Shaping a nanobody against the small subunit of assimilatory nitrite reductase

An arginine stood out among the isoleucines, valines and leucines on the strands of this binding site, where oily side chains met a short helix bearing a pair of aspartates. The site belonged to the small subunit of assimilatory nitrite reductase (NAD(P)H) from Pseudomonadota, and the binder was a nanobody, with the binding loops CDR1, CDR2 and CDR3. All structures and binding effects here were computed, and only experiments could confirm them.

Target sequence: MSNLATDYPAETTPAHHEDWLPIGHLDDIPRQGARVVARPEGDDIAIFRTADDALFAIGNRCPHQGGPLDQGLVHGHRVTCPLHGWRIQLEQGEAVAPDQGCVPRFPIRRDDRGNLYVRLTPVDAVKDAPET

Starting nanobody: QVQLVESGGGLVQAGGSLKVSCAASGRTIRYYTVAWFRQAPGKEREFVSGISRGGSTDYADSVKGRFTISRDNTKNTVSLQMDSLKPEDTAVYYCAAVLLSLSSLRPEDRWVYWGQGTQVTVSS

This is the structural model for those sequences.
Amino acid sequence: MSNLATDYPAETTPAHHEDWLPIGHLDDIPRQGARVVARPEGDDIAIFRTADDALFAIGNRCPHQGGPLDQGLVHGHRVTCPLHGWRIQLEQGEAVAPDQGCVPRFPIRRDDRGNLYVRLTPVDAVKDAPET
Amino acid sequence: QVQLVESGGGLVQAGGSLKVSCAASGRTIRYYTVAWFRQAPGKEREFVSGISRGGSTDYADSVKGRFTISRDNTKNTVSLQMDSLKPEDTAVYYCAAVLLSLSSLRPEDRWVYWGQGTQVTVSS
């Protein structure tokens, strides 16, 4: 037994320590649907696939009263929460007027083979970074 | 990134029992959907059993009632208890894992992480 099996960090370039987490494949997510990824802390992340194959990763708890967004109806780039019908705009993670509130957003990408990757640190740590 | 290592394979007589285990390192296995696959010589790799992160299980028809999949998040393992073994169960057994939740189990090419396999041989 050699330690070569445990030296994986030394084999990655520093530029690729971006904490992209492999989560699965595009075909695992139905169009106009979602699947979830658990986090060590915080709510699950819902990964949405729209009819036009856009991908969005947002916190899975509706800002209203915590409804599971992954079970909501997806139309266009919005999801309708199953509890009280709040609509969340997937690109911004924000409730559509007249509703209010937001969910965290997470970086997501796919490669040429359809493999999916997410980062567990939200992209919008400061809501509406100053629109100065 | 999770790394998976299978253990517990060996030689057993038909009608006997064996437990194979899949140990994870690098990340905790509790967040993963995990499955066992097996491959006999000259055959395609086939699904054996799977367990979701929430504990829901599924089994291939050929092993239902004889095999039991379980997870132990404290030991960071997923195990397959194999009872009433038959010569047809002879194969290399692999564990595989994926983070994304699945509504149903997927063909082998949709699993992200794979172990190296452990040999199970059932003598008649």

Residues are numbered sequentially along each chain, not by an antibody scheme. Every substitution was made in the nanobody, and each variant was compared with the parent sequence, meaning the best design up to that point.

The first substitution, P107→R, replaced a CDR3 proline that had no lasting contact with the target. The variant showed a predicted gain in affinity and became the parent sequence. The arginine found no stable partner either, and binder L100 lost its contact with target I47, so the contacts did not explain the gain.

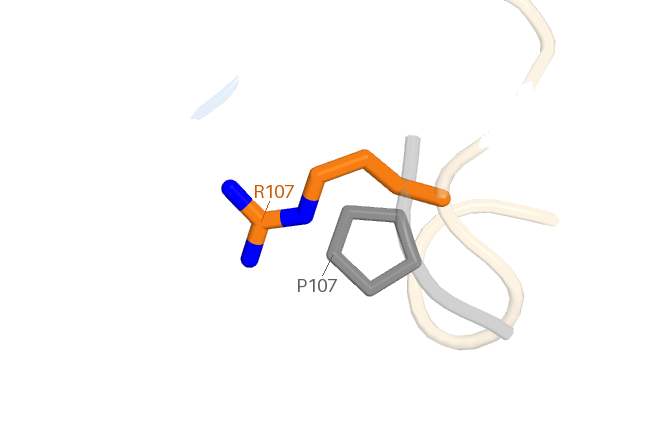
P107→R, with the old side chain gray and the new one orange; target residues, blue in other close-ups, are too distant to be drawn. Only one of the repeated predictions is pictured each time, with dashes for its possible hydrogen bonds; the text counts only contacts that most of the models share.

L100→G removed a CDR3 side chain that lay against target I23, G24, I29 and R35, at a residue whose backbone hydrogen-bonded to that of I23. In predicted binding, the parent sequence had a large advantage and was kept. The variant could not be placed reliably on the target. Glycine offers no side chain to bury and makes a loop more flexible, so it probably cost both hydrophobic contact and loop order.

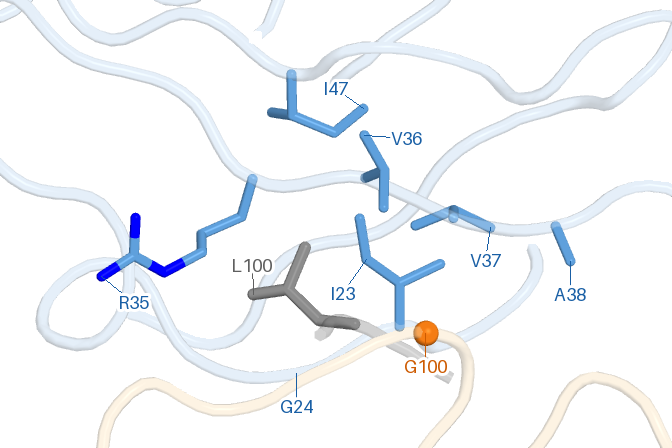
L100→G, laid onto the earlier design's pose, with target I23, G24, R35, V36, V37, A38 and I47.

S103→P/S104→T changed adjacent CDR3 serines, of which the first only grazed target R35 and the second had no regular partner. Predicted binding improved, and both substitutions were carried forward. P103 rested against target D28 and R35, while T104 still made no consistent contact. The proline ring may have added contact surface while stiffening the loop, but neither substitution was tested alone, so the credit belonged to the pair.

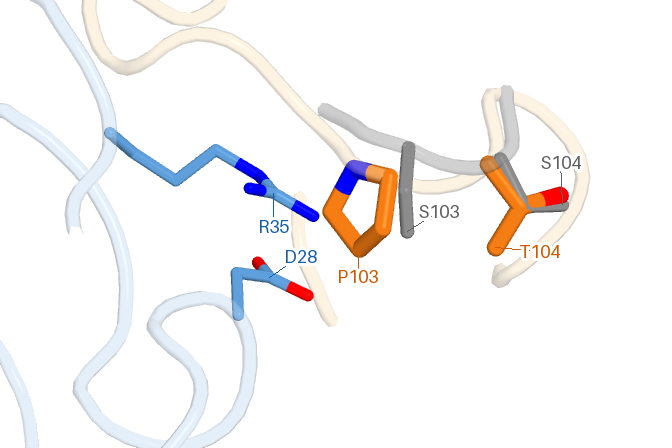
S103→P/S104→T beside target D28 and R35.

L100→D/S101→W altered the CDR3 stretch that bonded to the target's main chain. Binder L100 paired with the backbone of I23 and touched I23, G24, I29, R35 and, in this parent sequence, I47; binder S101 hydrogen-bonded to the backbone of target V36. The variant showed a large loss in computed affinity and was dropped. No dependable bound arrangement emerged. Burying a charged aspartate among hydrophobic residues was a plausible cause, although the bulky tryptophan could have contributed.

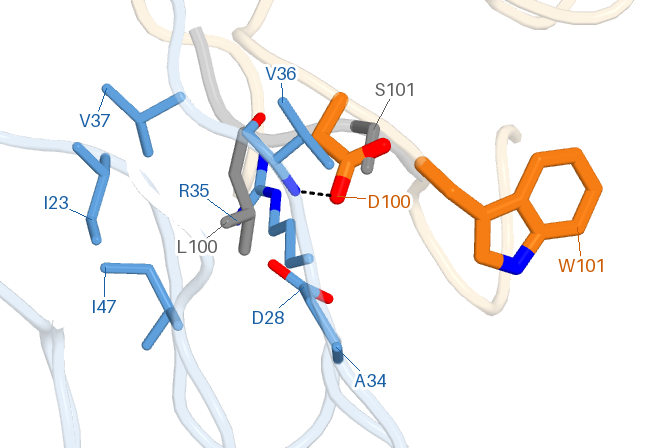
L100→D/S101→W with target I23, D28, A34, R35, V36, V37 and I47.

Y32→F took the hydroxyl off a CDR1 tyrosine that made no sustained contact with the target. The comparison in modelled binding was roughly a tie, so the parent sequence stayed. Phenylalanine did not engage the target either, which suggested that the hydroxyl mattered little to this interface.

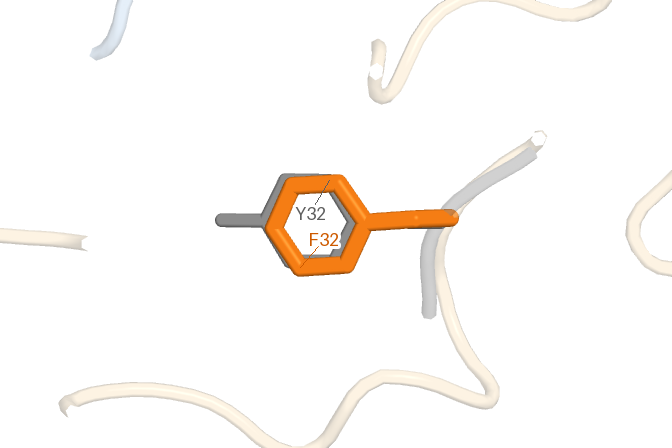
Y32→F, with no target residue near enough to be drawn.

Y31→L exchanged the neighbouring CDR1 tyrosine, which lay across the target loop residues A38, R39 and P40. Predicted binding improved greatly, and the leucine joined the parent sequence. It touched the same residues, and binder R30 gained a hydrogen bond to the backbone of target P40. The smaller hydrophobic side chain may have fitted this loop more closely and let its neighbour settle into bonding range. A substitution can change what adjacent residues do even when its own partners stay the same.

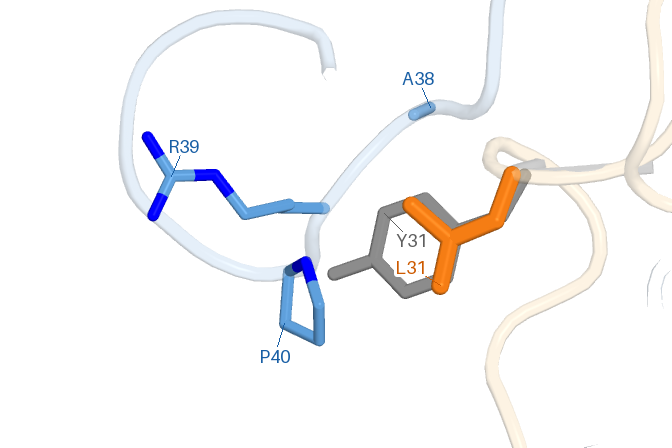
Y31→L against target A38, R39 and P40.

L100→W put a large aromatic group in place of the CDR3 leucine that sat among target I23, G24, I29, R35 and I47. The result was a large predicted loss in affinity, and the leucine stayed. Tryptophan additionally reached target D28, V37 and L116, but the backbone pairing with I23 gave way to a side-chain hydrogen bond. Binder S101 lost its bonds to target V36, and binder L102 left target D28. Although binder L99 and Y113 gained contacts, the ring appeared to have pushed CDR3 out of its backbone pairing.

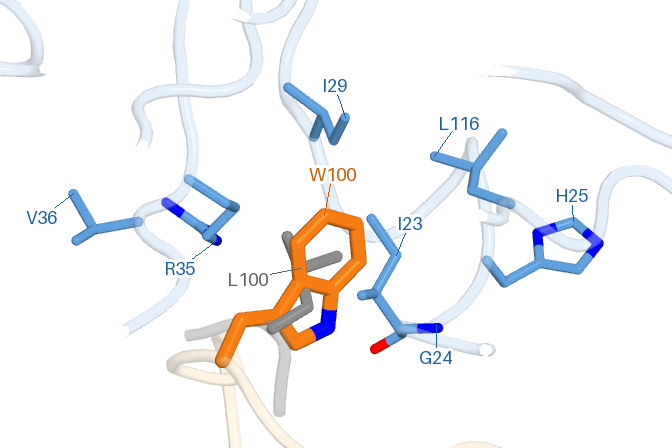
L100→W among target I23, G24, H25, I29, R35, V36 and L116.

S101→F/L102→R replaced the CDR3 serine bonded to the backbone of target V36 and the leucine that leaned on target D28. Neither variant nor parent sequence had a clear advantage in predicted binding, and the pair was not adopted. F101 kept the main-chain bond and lay against V36, while R102 came up against target R35, a like charge. Binder T104 gained hydrogen bonds to target D28, whereas binder P103 lost its contacts. These and other shifts may have cancelled out.

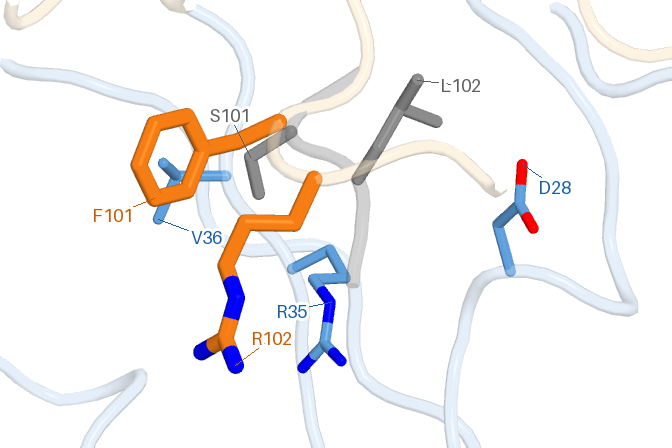
S101→F/L102→R with target D28, R35 and V36.

L100→P placed proline where the CDR3 leucine paired with the backbone of target I23 and nestled against I29 and I47. Computed binding worsened sharply, and the parent sequence was retained. The prediction yielded no trustworthy complex. Proline lacks the amide hydrogen that a backbone can donate and restricts the chain's shape, so it may have prevented the pairing as well as filling less space.

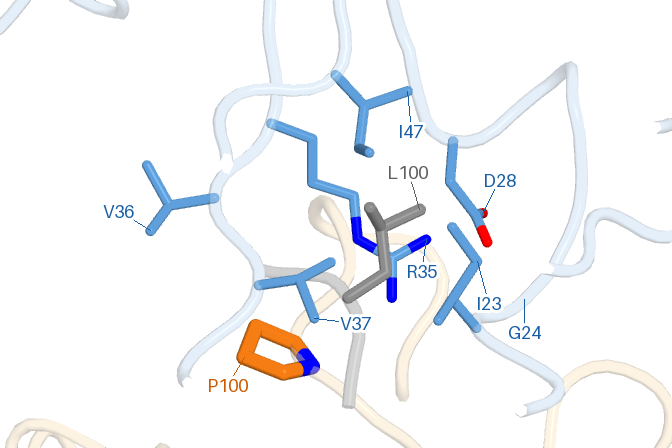
L100→P with target I23, G24, D28, R35, V36, V37 and I47.

L100→F substituted an aromatic ring for the same leucine, with its contacts to target I23, G24, I29, R35 and I47. This variant had a large loss in predicted affinity and was set aside. Yet phenylalanine preserved the backbone bond and all those contacts, adding target D28, V37 and L116. The contacts alone did not account for the loss. One possibility was that a rigid, flat ring crowded a space better suited to branched leucine, since touching more residues need not mean fitting better.

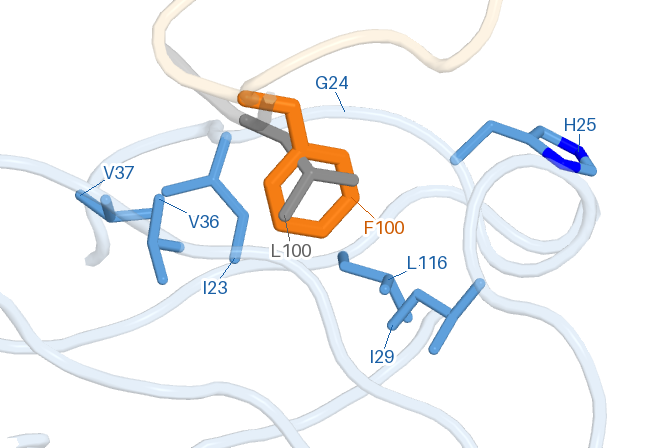
L100→F among target I23, G24, H25, I29, V36, V37 and L116.

R53→W changed a CDR2 arginine that touched target A38 and formed a salt bridge with target D44. The predicted binding advantage went to the parent sequence, which was kept. Tryptophan gave up both interactions and lay against target V36 instead. That hydrophobic contact apparently did not repay the loss of the charge pair and the contact with A38.

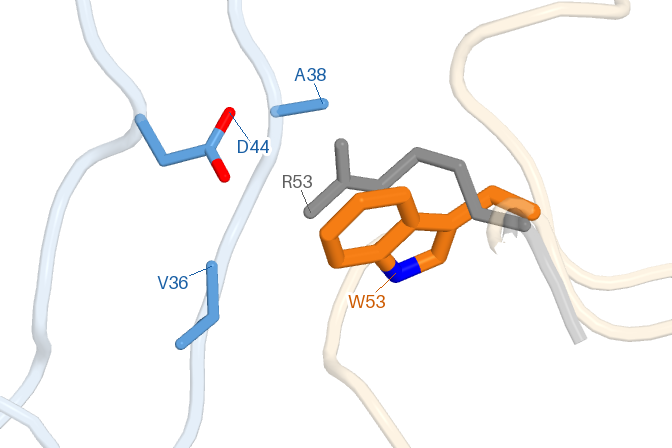
R53→W near target V36, A38 and D44.

R110→I replaced a CDR3 arginine that, in this parent sequence, lay along target H25 and D28 and formed salt bridges with D27 and D28. Modelled binding became much worse, and the substitution was discarded. Isoleucine touched only D28; binder P103 also lost contact with that aspartate, and binder L100 with target I47. A short, nonpolar side chain was probably a poor match for this acidic helix, and it may have unsettled the rest of the loop.

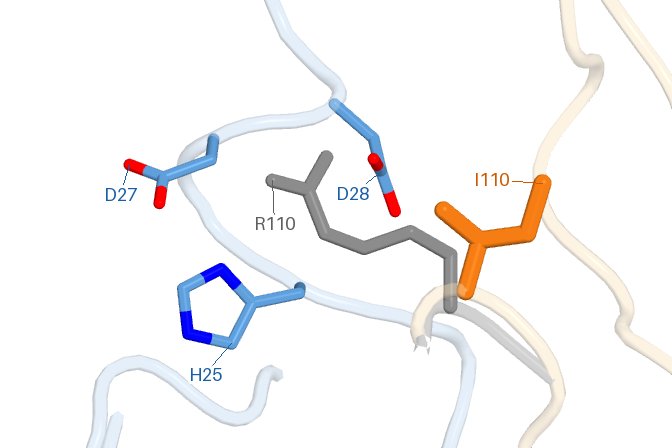
R110→I beside target H25, D27 and D28.

S101→E introduced a negative charge at the CDR3 serine that hydrogen-bonded to the backbone of target V36. The variant showed essentially no change in predicted affinity, so serine remained. Glutamate preserved those bonds and added contact with target R35 and V36, but it also approached the like-charged target D70, and binder P103 lost touch with R35. The position probably tolerated different side chains because its main-chain bond did not depend on serine.

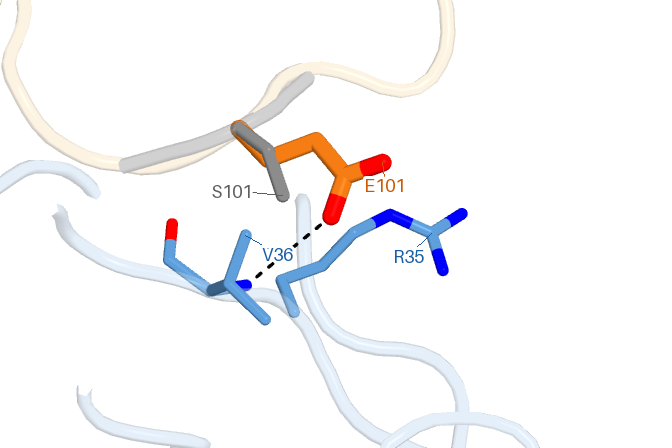
S101→E with target R35 and V36.

R110→H put histidine in place of the CDR3 arginine that touched target H25 and bridged to D27 and D28. In computed binding it finished about level with the parent sequence, which stayed unchanged. Histidine rested against H25 and D27 without salt bridges, while binder R107 formed one with target D28. That replacement bridge, together with the retained H25 contact, may explain why histidine was tolerated where isoleucine was not.

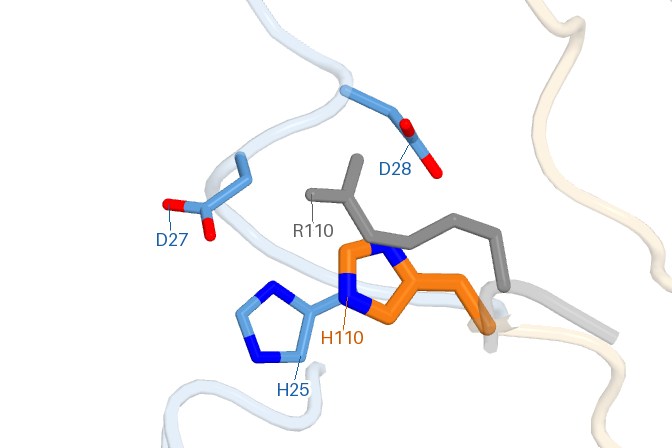
R110→H beside target H25, D27 and D28.

R30→F/Y113→F changed the CDR1 arginine bonded to the backbone of target P40 and a CDR3 tyrosine that just brushed target P22. Predicted binding worsened, and neither substitution was kept. F30 made no lasting contact, while F113 settled against P22. The lost hydrogen bond was a plausible cause, but the paired change left the separate effects unresolved.

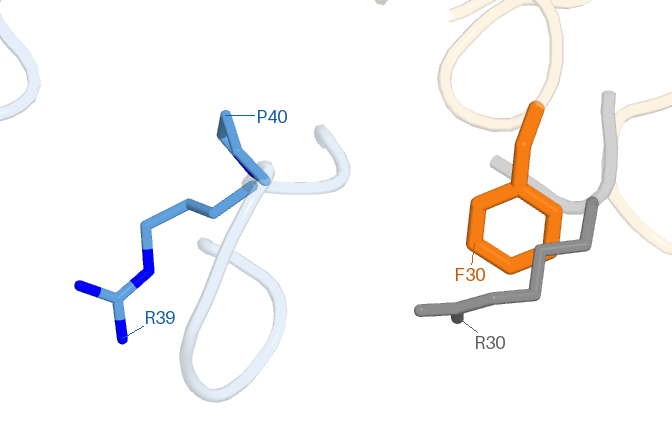
R30→F near target R39 and P40.

The best design overall carried Y31→L/S103→P/S104→T/P107→R. Its predicted binding was far better than that of the starting nanobody, and its interface was modelled with confidence.

Final nanobody: QVQLVESGGGLVQAGGSLKVSCAASGRTIRLYTVAWFRQAPGKEREFVSGISRGGSTDYADSVKGRFTISRDNTKNTVSLQMDSLKPEDTAVYYCAAVLLSLPTLRREDRWVYWGQGTQVTVSS

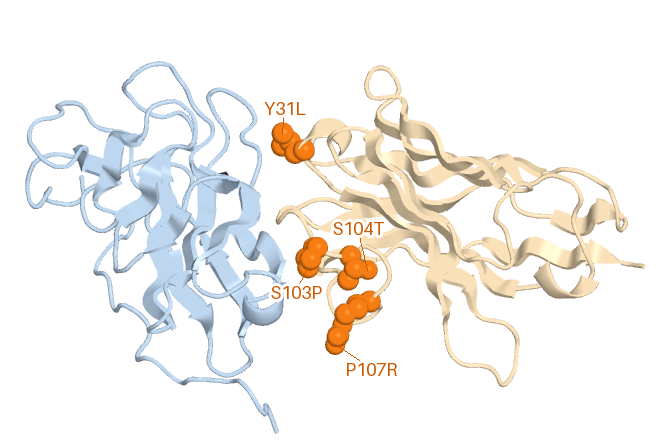
The whole final complex, with the target pale blue, the binder pale orange and the side chains that differ from the start as orange spheres.

The predictions favored a binder whose CDR3 paired, backbone to backbone, with target I23 and V36 through positions 100 and 101. Position 100 called for leucine, a medium-sized, branched hydrophobic residue: glycine, proline, phenylalanine and tryptophan all fared far worse, as did aspartate in a paired substitution. Position 101 was more permissive, accepting glutamate, or phenylalanine alongside R102, with its main-chain bond intact. The P103 and T104 pair was also favored, as was R107, though for no evident reason in its contacts.

Around that core, the predictions preferred leucine over tyrosine at binder position 31, against the target loop from A38 to P40, with binder R30 possibly helping through its bond to P40. The target's acidic residues were best met by arginine at position 53, facing D44, and by arginine or histidine at position 110, near D27 and D28. The changes to avoid, by these estimates, were trading those arginines for hydrophobic residues and shrinking, enlarging or constraining the leucine at position 100.